The target is the MutT protein (7,8-dihydro-8-oxoguanine-triphosphatase) from the Parcubacteria group, of a family best known for clearing oxidized guanine nucleotides. The binder is a 94-residue minibinder. Every structure and every outcome below was computed, not measured in a laboratory, so whether any of these designs truly binds is unknown.

Target sequence: MKEYLGVAAIIVYDRKLLLMLRDNFARRHPGRWALVGGKLEPGENFDAAIRRELKEEIGIVPEQLVEIAEYAHIDPDAAGKWSKFYFSVLTKDEYDKINKGEEGEKIDFFSIEELADLNPVGLILQNPERLEILKKMITTQKPISGL

Starting binder sequence: SDEDDLTEEEIQKKLDIADLLFDLLDVEVDPVYLLLRRYTVNGNTVEVAYKRHRDEPNTDPRPYKVFLNGVEVGAFATQKEAIAFGKKLAKELQ

A model of the two together, with the target as the first chain:
Amino acid sequence: MKEYLGVAAIIVYDRKLLLMLRDNFARRHPGRWALVGGKLEPGENFDAAIRRELKEEIGIVPEQLVEIAEYAHIDPDAAGKWSKFYFSVLTKDEYDKINKGEEGEKIDFFSIEELADLNPVGLILQNPERLEILKKMITTQKPISGL
Amino acid sequence: SDEDDLTEEEIQKKLDIADLLFDLLDVEVDPVYLLLRRYTVNGNTVEVAYKRHRDEPNTDPRPYKVFLNGVEVGAFATQKEAIAFGKKLAKELQ
Repeated sequence: MKEYLGVAAIIVYDRKLLLMLRDNFARRHPGRWALVGGKLEPGENFDAAIRRELKEEIGIVPEQLVEIAEYAHIDPDAAGKWSKFYFSVLTKDEYDKINKGEEGEKIDFFSIEELADLNPVGLILQNPERLEILKKMITTQKPISGL
Repeated sequence: SDEDDLTEEEIQKKLDIADLLFDLLDVEVDPVYLLLRRYTVNGNTVEVAYKRHRDEPNTDPRPYKVFLNGVEVGAFATQKEAIAFGKKLAKELQ
């Protein structure tokens, strides 16, 4: 299990979800698609971290970043580690500025239907409750806070 | 305030969202804590959270936890009790 401590974002444009190809294991192993985001650097707050990660990973920082929630896994080995999730719907100008197809890190936008073919997202969305939550966020283009 | 308290249904929905979000991040997280309150006072951090394990009924009779600087210092059956304890602790740290 890969430990995550930091920030991540649900980024939507034209009712499609932005994902990043995180792992390109051995040549015979397919890569894994996941949300953009990363760990905090020492002394960095959540807002600074998400802006730094987005600049690094997609080349832009969306003007509208809405906090959706903060969750944690707290165990003796992880010691009070919190993750903060953000949401953004890109403008066309922001979408047009995204750095796509760079070597080493690949990003793309996927419709709900296209997500079924992605590893591991397709497996996650076989759960109908998870599918409905994500479908709602993408199709309404609004964060689901207080559902 | 009491207006800010989440209903039990709202807590469960937010945790279902958490399960999705961590899955989309490609990270397995269990148990999951939903942050309810955070107080930062005099260099200390008090956090009130609801704890449960994924895809299971919650059998913990006191699922509302209070943390001081990341260390659990209280466990409660209700959100109101946990928040009251968290507020009191934060005032004592002033």

The starting design leaned on the target mostly through its first helix. Binder residues L20, L21, F22, L24 and L25 formed a greasy face there, meeting target residues such as I10, L35, F85, I133 and L134. Around it sat charged contacts: the binder's D19, D23 and D55 each formed a salt bridge with the target's R130, and the binder's R38 paired with the target's E70. The binder's first strand added V32, Y33, L34 and L35, which lay near the target's E70, Y71 and A72. Each round below changed the working design, meaning the best one so far.

## Round 1: E to R at position 10, D to F at position 23, D to E at position 26

E10 and D23 sat on the binder's first helix, and D26 in the loop after it. This triple mutation on the target: probable impairment, by prediction. E10 had only grazed the target's G146 and L147, whereas R10 hydrogen-bonded to the backbone of L147. E26 kept D26's salt bridge with the target's R32. F23 packed against the target's P120, L123 and I124, but D23's salt bridge with R130 was gone, and so was the one from the binder's D55. Losing negative charge beside the positive R130 may have outweighed the new contacts, though three mutations together cannot be separated. The starting design remained the working design.

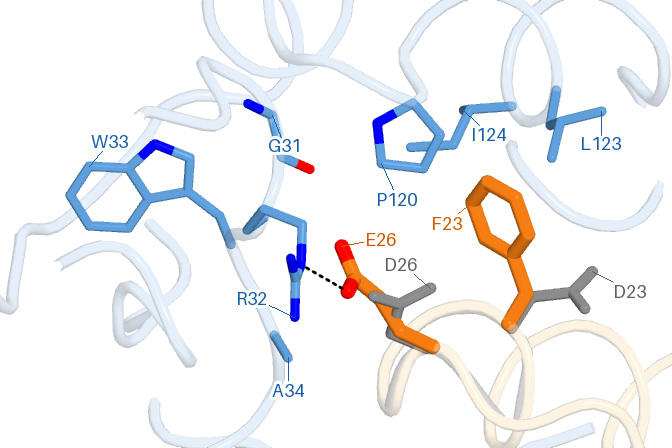
D to F at position 23 and D to E at position 26, with the old side chains in gray, the new ones in orange and target residues including R32, P120, L123 and I124 in blue. Dashes in these pictures mark polar contacts in a single prediction; the text follows the consensus of the predictions, so the two can differ.

## Round 2: L to Q at position 24

L24 lay on the first helix, facing the target. For binding to the target, this mutation was predicted to be strongly detrimental. L24 had packed against the target's L35, V121 and L134; Q24 kept only L35. The whole binder also shifted, and the neighboring L20 lost its contacts with the target's R130 and I133. A likely reason is that a polar side chain suits this greasy pocket poorly. The working design stayed as it was.

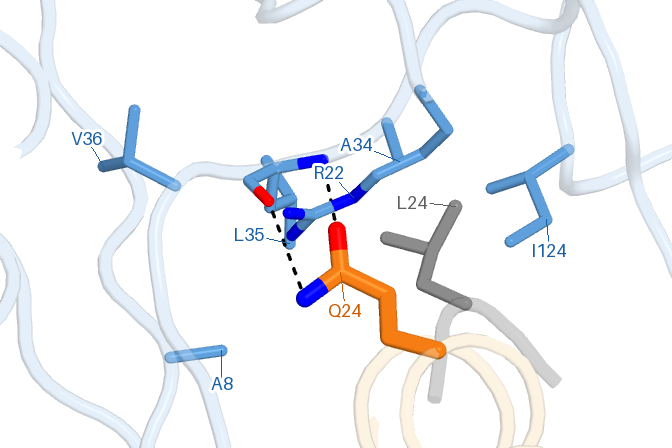
L to Q at position 24, with the old binder laid onto the new pose, near target residues A34, L35 and I124.

## Round 3: L to D at position 20, D to E at position 23, L to Q at position 24

All three positions were on the first helix. Against the target, the triple variant was predicted to perform far worse than the working design. L20 had packed against the target's R130, I133 and L134, while D23 had touched I124 and bridged to R130. The prediction settled on no dependable pose for the variant, so its new contacts cannot be read. Putting a charge at position 20 and a polar group at position 24, both among greasy target residues, plausibly hurt. Q24 had already done badly alone, but the shares of D20 and E23 are unknown. The mutations were dropped.

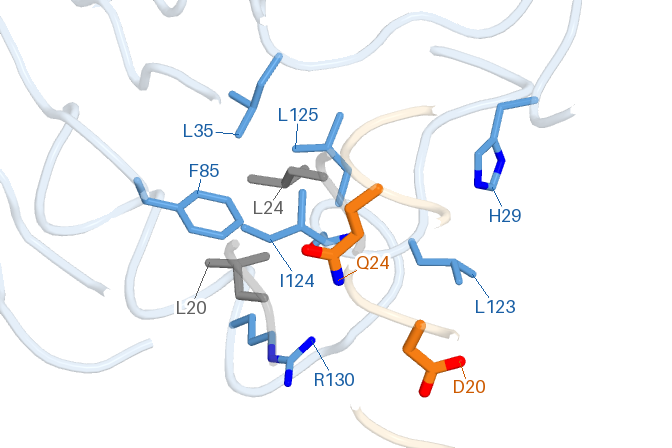
L to D at position 20 and L to Q at position 24, near target residues L35, I124 and R130.

## Round 4: L to F at position 21

L21 pointed from the middle of the first helix into the target. Predicted binding affinity following this mutation turned out higher. L21 had packed against the target's I10, I68 and F85. F21 kept all three and added A8, A9 and L35. The larger aromatic ring probably filled more of this greasy pocket. Nearby, the binder's K14 gained a hydrogen bond to the backbone of the target's I68. The variant became the working design.

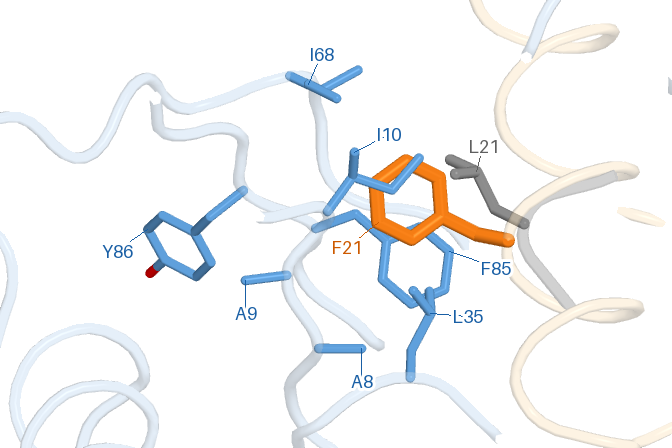
L to F at position 21, near target residues A8, A9, I10, L35, I68 and F85.

## Round 5: L to V at position 15

L15 was on the first helix, at the margin of the interface. This mutation on the target: probable impairment, by prediction. L15 had made only a glancing contact with the target's Y71, and the shorter V15 made none that lasted. The binder's I17 also lost its packing against the target's I68. The smaller side chain may simply have reached less far, though so slight a contact explains the result only in part. L15 was kept.

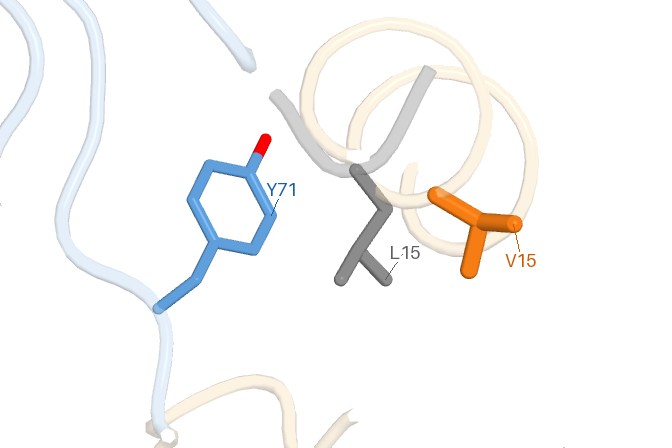
L to V at position 15, near target residue Y71.

## Round 6: A to G at position 49

A49 sat on the binder's second strand, where it brushed the target's W82. For binding to the target, this mutation was predicted to be neutral. G49, with no side chain beyond a hydrogen, lost that faint contact, and nothing else at the interface changed notably. The contact was probably too small to matter. With no gain to carry forward, A49 stayed.

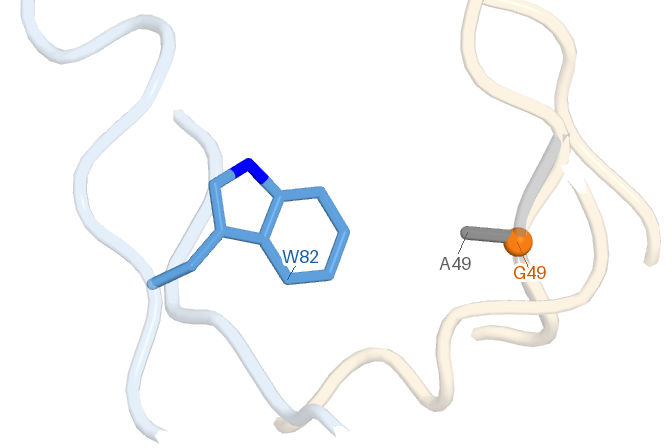
A to G at position 49, near target residue W82.

## Round 7: L to E at position 20, L to F at position 25, V to I at position 27

Positions 20 and 25 were on the first helix, and position 27 in the loop after it. Against the target, this variant was predicted to perform far worse than the working design. L20 had packed against the target's R130, I133 and L134, and L25 against A8, L35 and F85; V27 had only skimmed K2, E3 and L5. No trustworthy pose emerged for the variant. A charged E20 beside I133 and L134 is a plausible cause, but the effects of F25 and I27 cannot be told apart from it. The working design was unchanged.

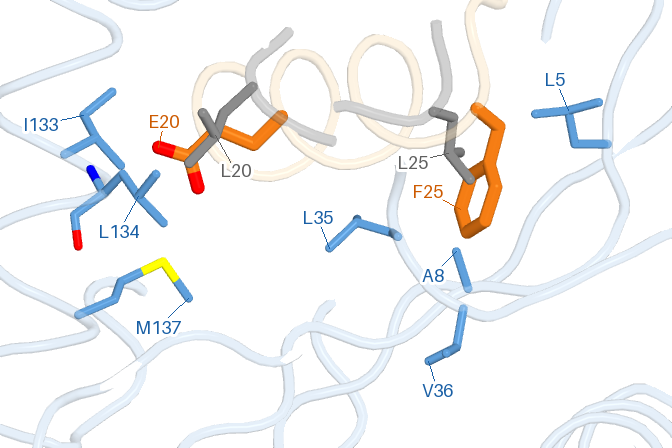
L to F at position 25 and L to E at position 20, with the variant laid onto the earlier design's pose, near target residues A8, L35, F85, I133 and L134.

## Round 8: E to P at position 28

E28 was in the loop between the first helix and the first strand. Predicted binding affinity following this mutation turned out higher. Neither E28 nor P28 held a steady contact with the target, so the contacts do not explain the gain. Proline does remove a negative charge and stiffen the chain, but nothing here shows that either was the cause. P28 was carried forward.

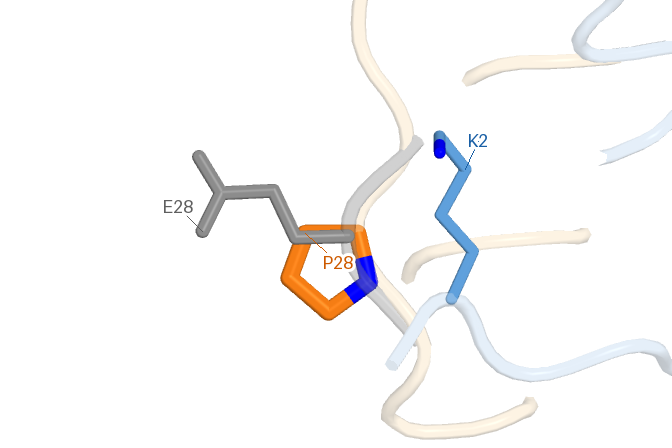
E to P at position 28, near target residue K2.

## Round 9: A to Q at position 18

A18 lay on the first helix against the target's Y71. This mutation on the target: probable impairment, by prediction. Q18 still packed against Y71, but the binder's K14 lost two hydrogen bonds, one to the backbone of the target's I68 and one from its own backbone to Y71. The binder's D16 also lost its contact with I133. New contacts from the binder's F21 to A69 and R38 to W82 did not make up for this. The bulkier Q18 may have crowded a tight spot. A18 was retained.

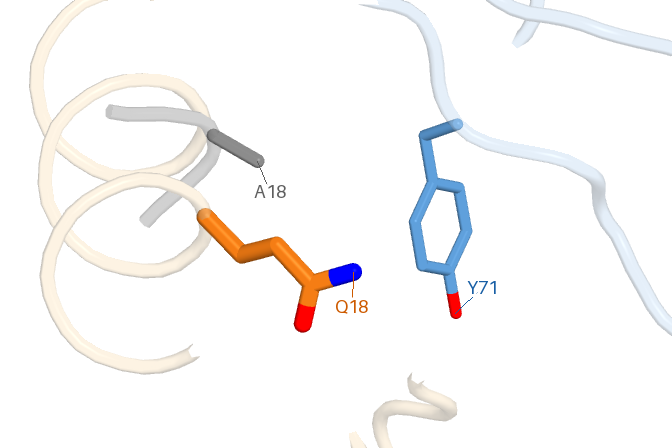
A to Q at position 18, near target residue Y71.

## Round 10: E to T at position 47

E47, on the second strand, packed against the target's W82 and hydrogen-bonded to it. For binding to the target, this mutation was predicted to be neutral. The smaller, uncharged T47 lost the hydrogen bond and only grazed W82. Meanwhile the binder's L25 and V27 both picked up contacts with the target's Y4, which may have balanced the loss. E47 stayed in the working design.

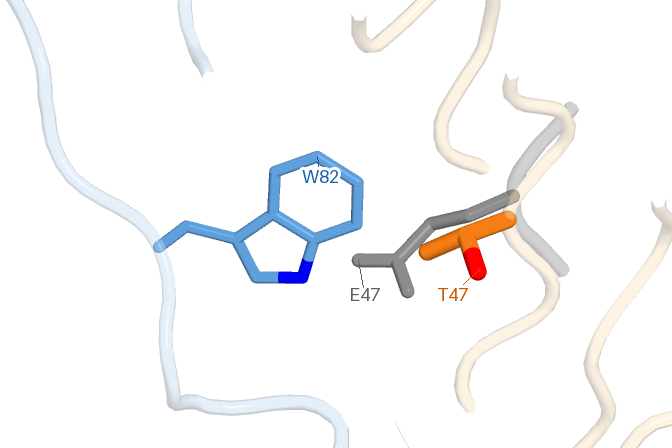
E to T at position 47, near target residue W82.

## Round 11: L to V at position 20, F to Y at position 22, T to S at position 45

Positions 20 and 22 were on the first helix, and position 45 on the second strand. Against the target, this variant was predicted to perform better than the working design. V20 kept L20's contacts with the target's R130, I133 and L134 and added I124. Y22 held on to F85 but gave up L5 and Y71. Position 45 touched nothing steadily before or after. Elsewhere, the binder's L24 gained L17, while E47 lost its hydrogen bond to W82. V20 stayed greasy, which fits its surroundings, but the gain belongs to the three mutations jointly. All three were carried forward.

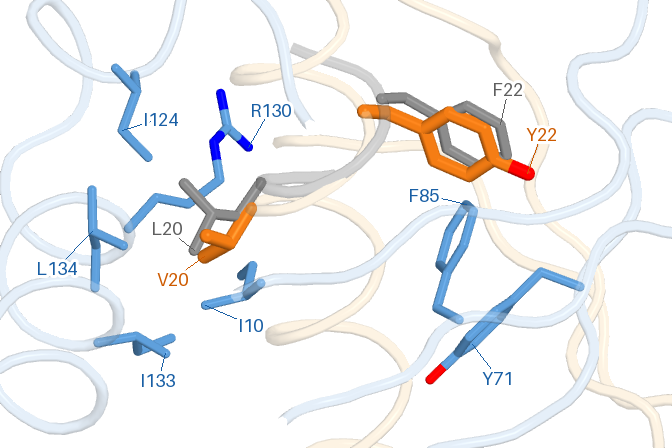
L to V at position 20 and F to Y at position 22, near target residues F85, I124, R130, I133 and L134.

## Round 12: F to L at position 21

This mutation put back the starting design's residue in the middle of the first helix. Predicted binding affinity following it turned out lower. L21 kept the target's I10, I68 and F85 and gained M137, but lost A8, A9 and L35. The binder's K14 again lost its hydrogen bond to the backbone of I68. As in Round 4, the larger aromatic side chain seemed to suit the pocket better. F21 was kept.

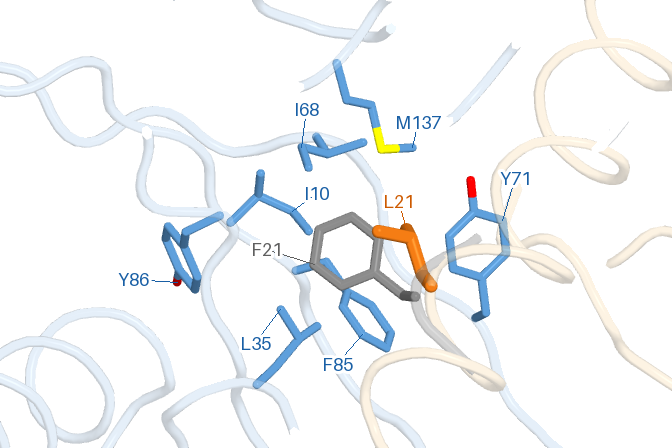
F to L at position 21, near target residues I10, L35, I68, F85 and M137.

## Round 13: L to K at position 25

L25, near the end of the first helix, packed against the target's L5, A8, L35 and F85. This mutation on the target: probable impairment, and a large one, by prediction. No reliable pose was found for K25, so its contacts are unknown. A positive charge among those greasy residues is the likely problem. L25 stayed.

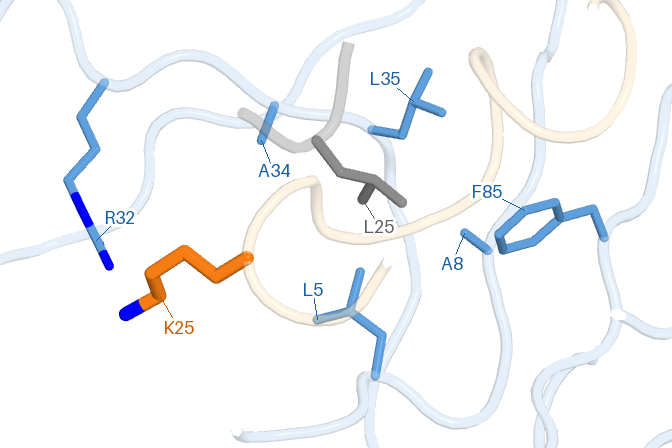
L to K at position 25, with the variant laid onto the earlier design's pose, near target residues L5, A8, L35 and F85.

## Round 14: K to L at position 13

K13, early on the first helix, had no steady contact with the target. For binding to the target, this mutation was predicted to be neutral. L13 did pack against the target's L147, a natural match of greasy side chains. However, the binder's I17 lost I68 and its L24 lost L134, so gain and loss may have cancelled. K13 was kept.

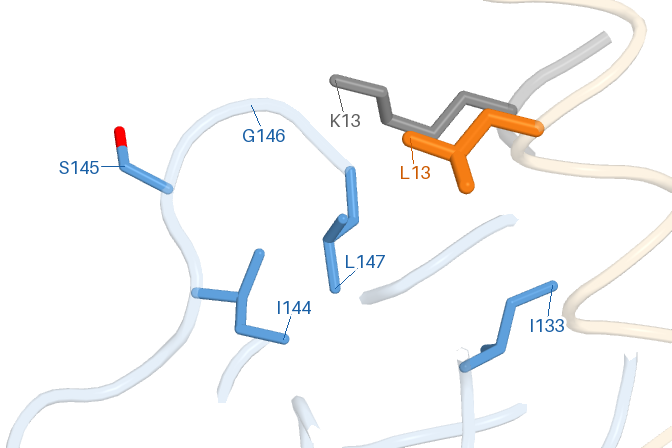
K to L at position 13, near target residues I133, I144, G146 and L147.

## Round 15: L to V at position 25

This mutation trimmed the same helix residue while keeping it greasy. Against the target, the variant was predicted to perform far worse than the working design. V25 still packed against the target's L5 and L35 but lost A8 and F85. The smaller side chain probably left part of the pocket unfilled. The working design therefore kept L25.

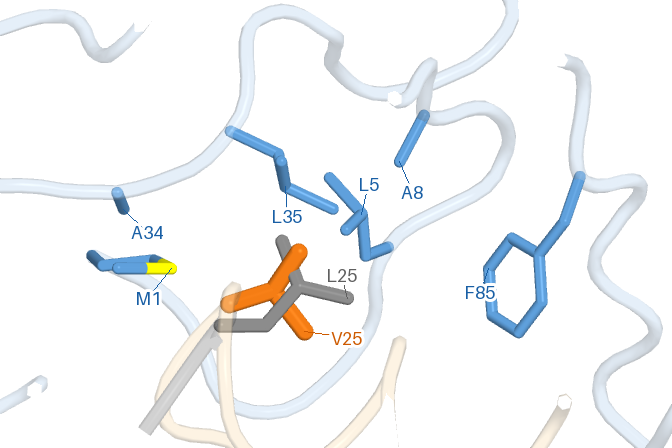
L to V at position 25, near target residues L5, A8, L35 and F85.

## The best design

The best design overall was the one reached in Round 11. It carried V20, F21, Y22, P28 and S45, and was predicted to bind far better than the start.

Final binder sequence: SDEDDLTEEEIQKKLDIADVFYDLLDVPVDPVYLLLRRYTVNGNSVEVAYKRHRDEPNTDPRPYKVFLNGVEVGAFATQKEAIAFGKKLAKELQ

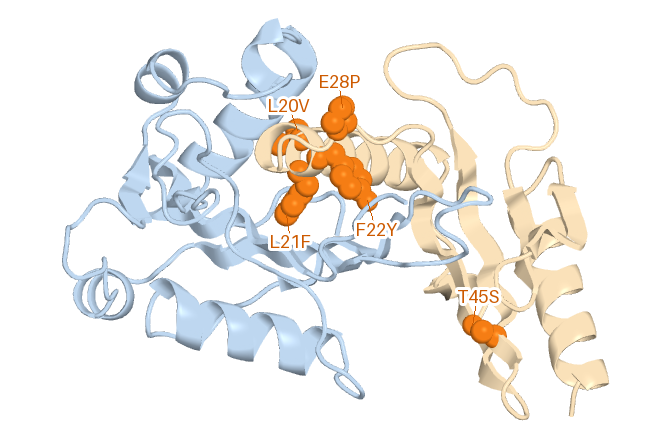
The whole final complex, with the target in pale blue, the binder in pale orange and the side chains that differ from the start as orange spheres.

## What this target wants from a binder

The predictions favor a greasy first helix whose side chains match their pockets in size. Position 21 favored F over L in both directions tested, beside the target's A8, A9, I10, L35, I68 and F85. Position 25 favored L: V and K were each far worse alone, and F failed only in company. Position 24 also favored L, since Q alone was very damaging. Position 20 accepted V within a winning combination, while D and E appeared only in combinations that failed badly, so a charge there looks risky but is unproven.

Small changes at the helix's edge counted too: A was favored over Q at position 18, and L over V at position 15. Negative charge facing the target's R130, from the binder's D19, D23 and D55, persisted in the final design, as did R38's pairing with E70. Keeping these looks sensible, although only D23 was ever changed, and never alone.

Positions 13, 47 and 49 tolerated the single swaps tried, so they offer room for other needs. P28 helped without touching the target, a reminder that contacts do not explain everything. The predictions advise against polar or charged side chains in the greasy pocket, and against trimming the residues that fill it.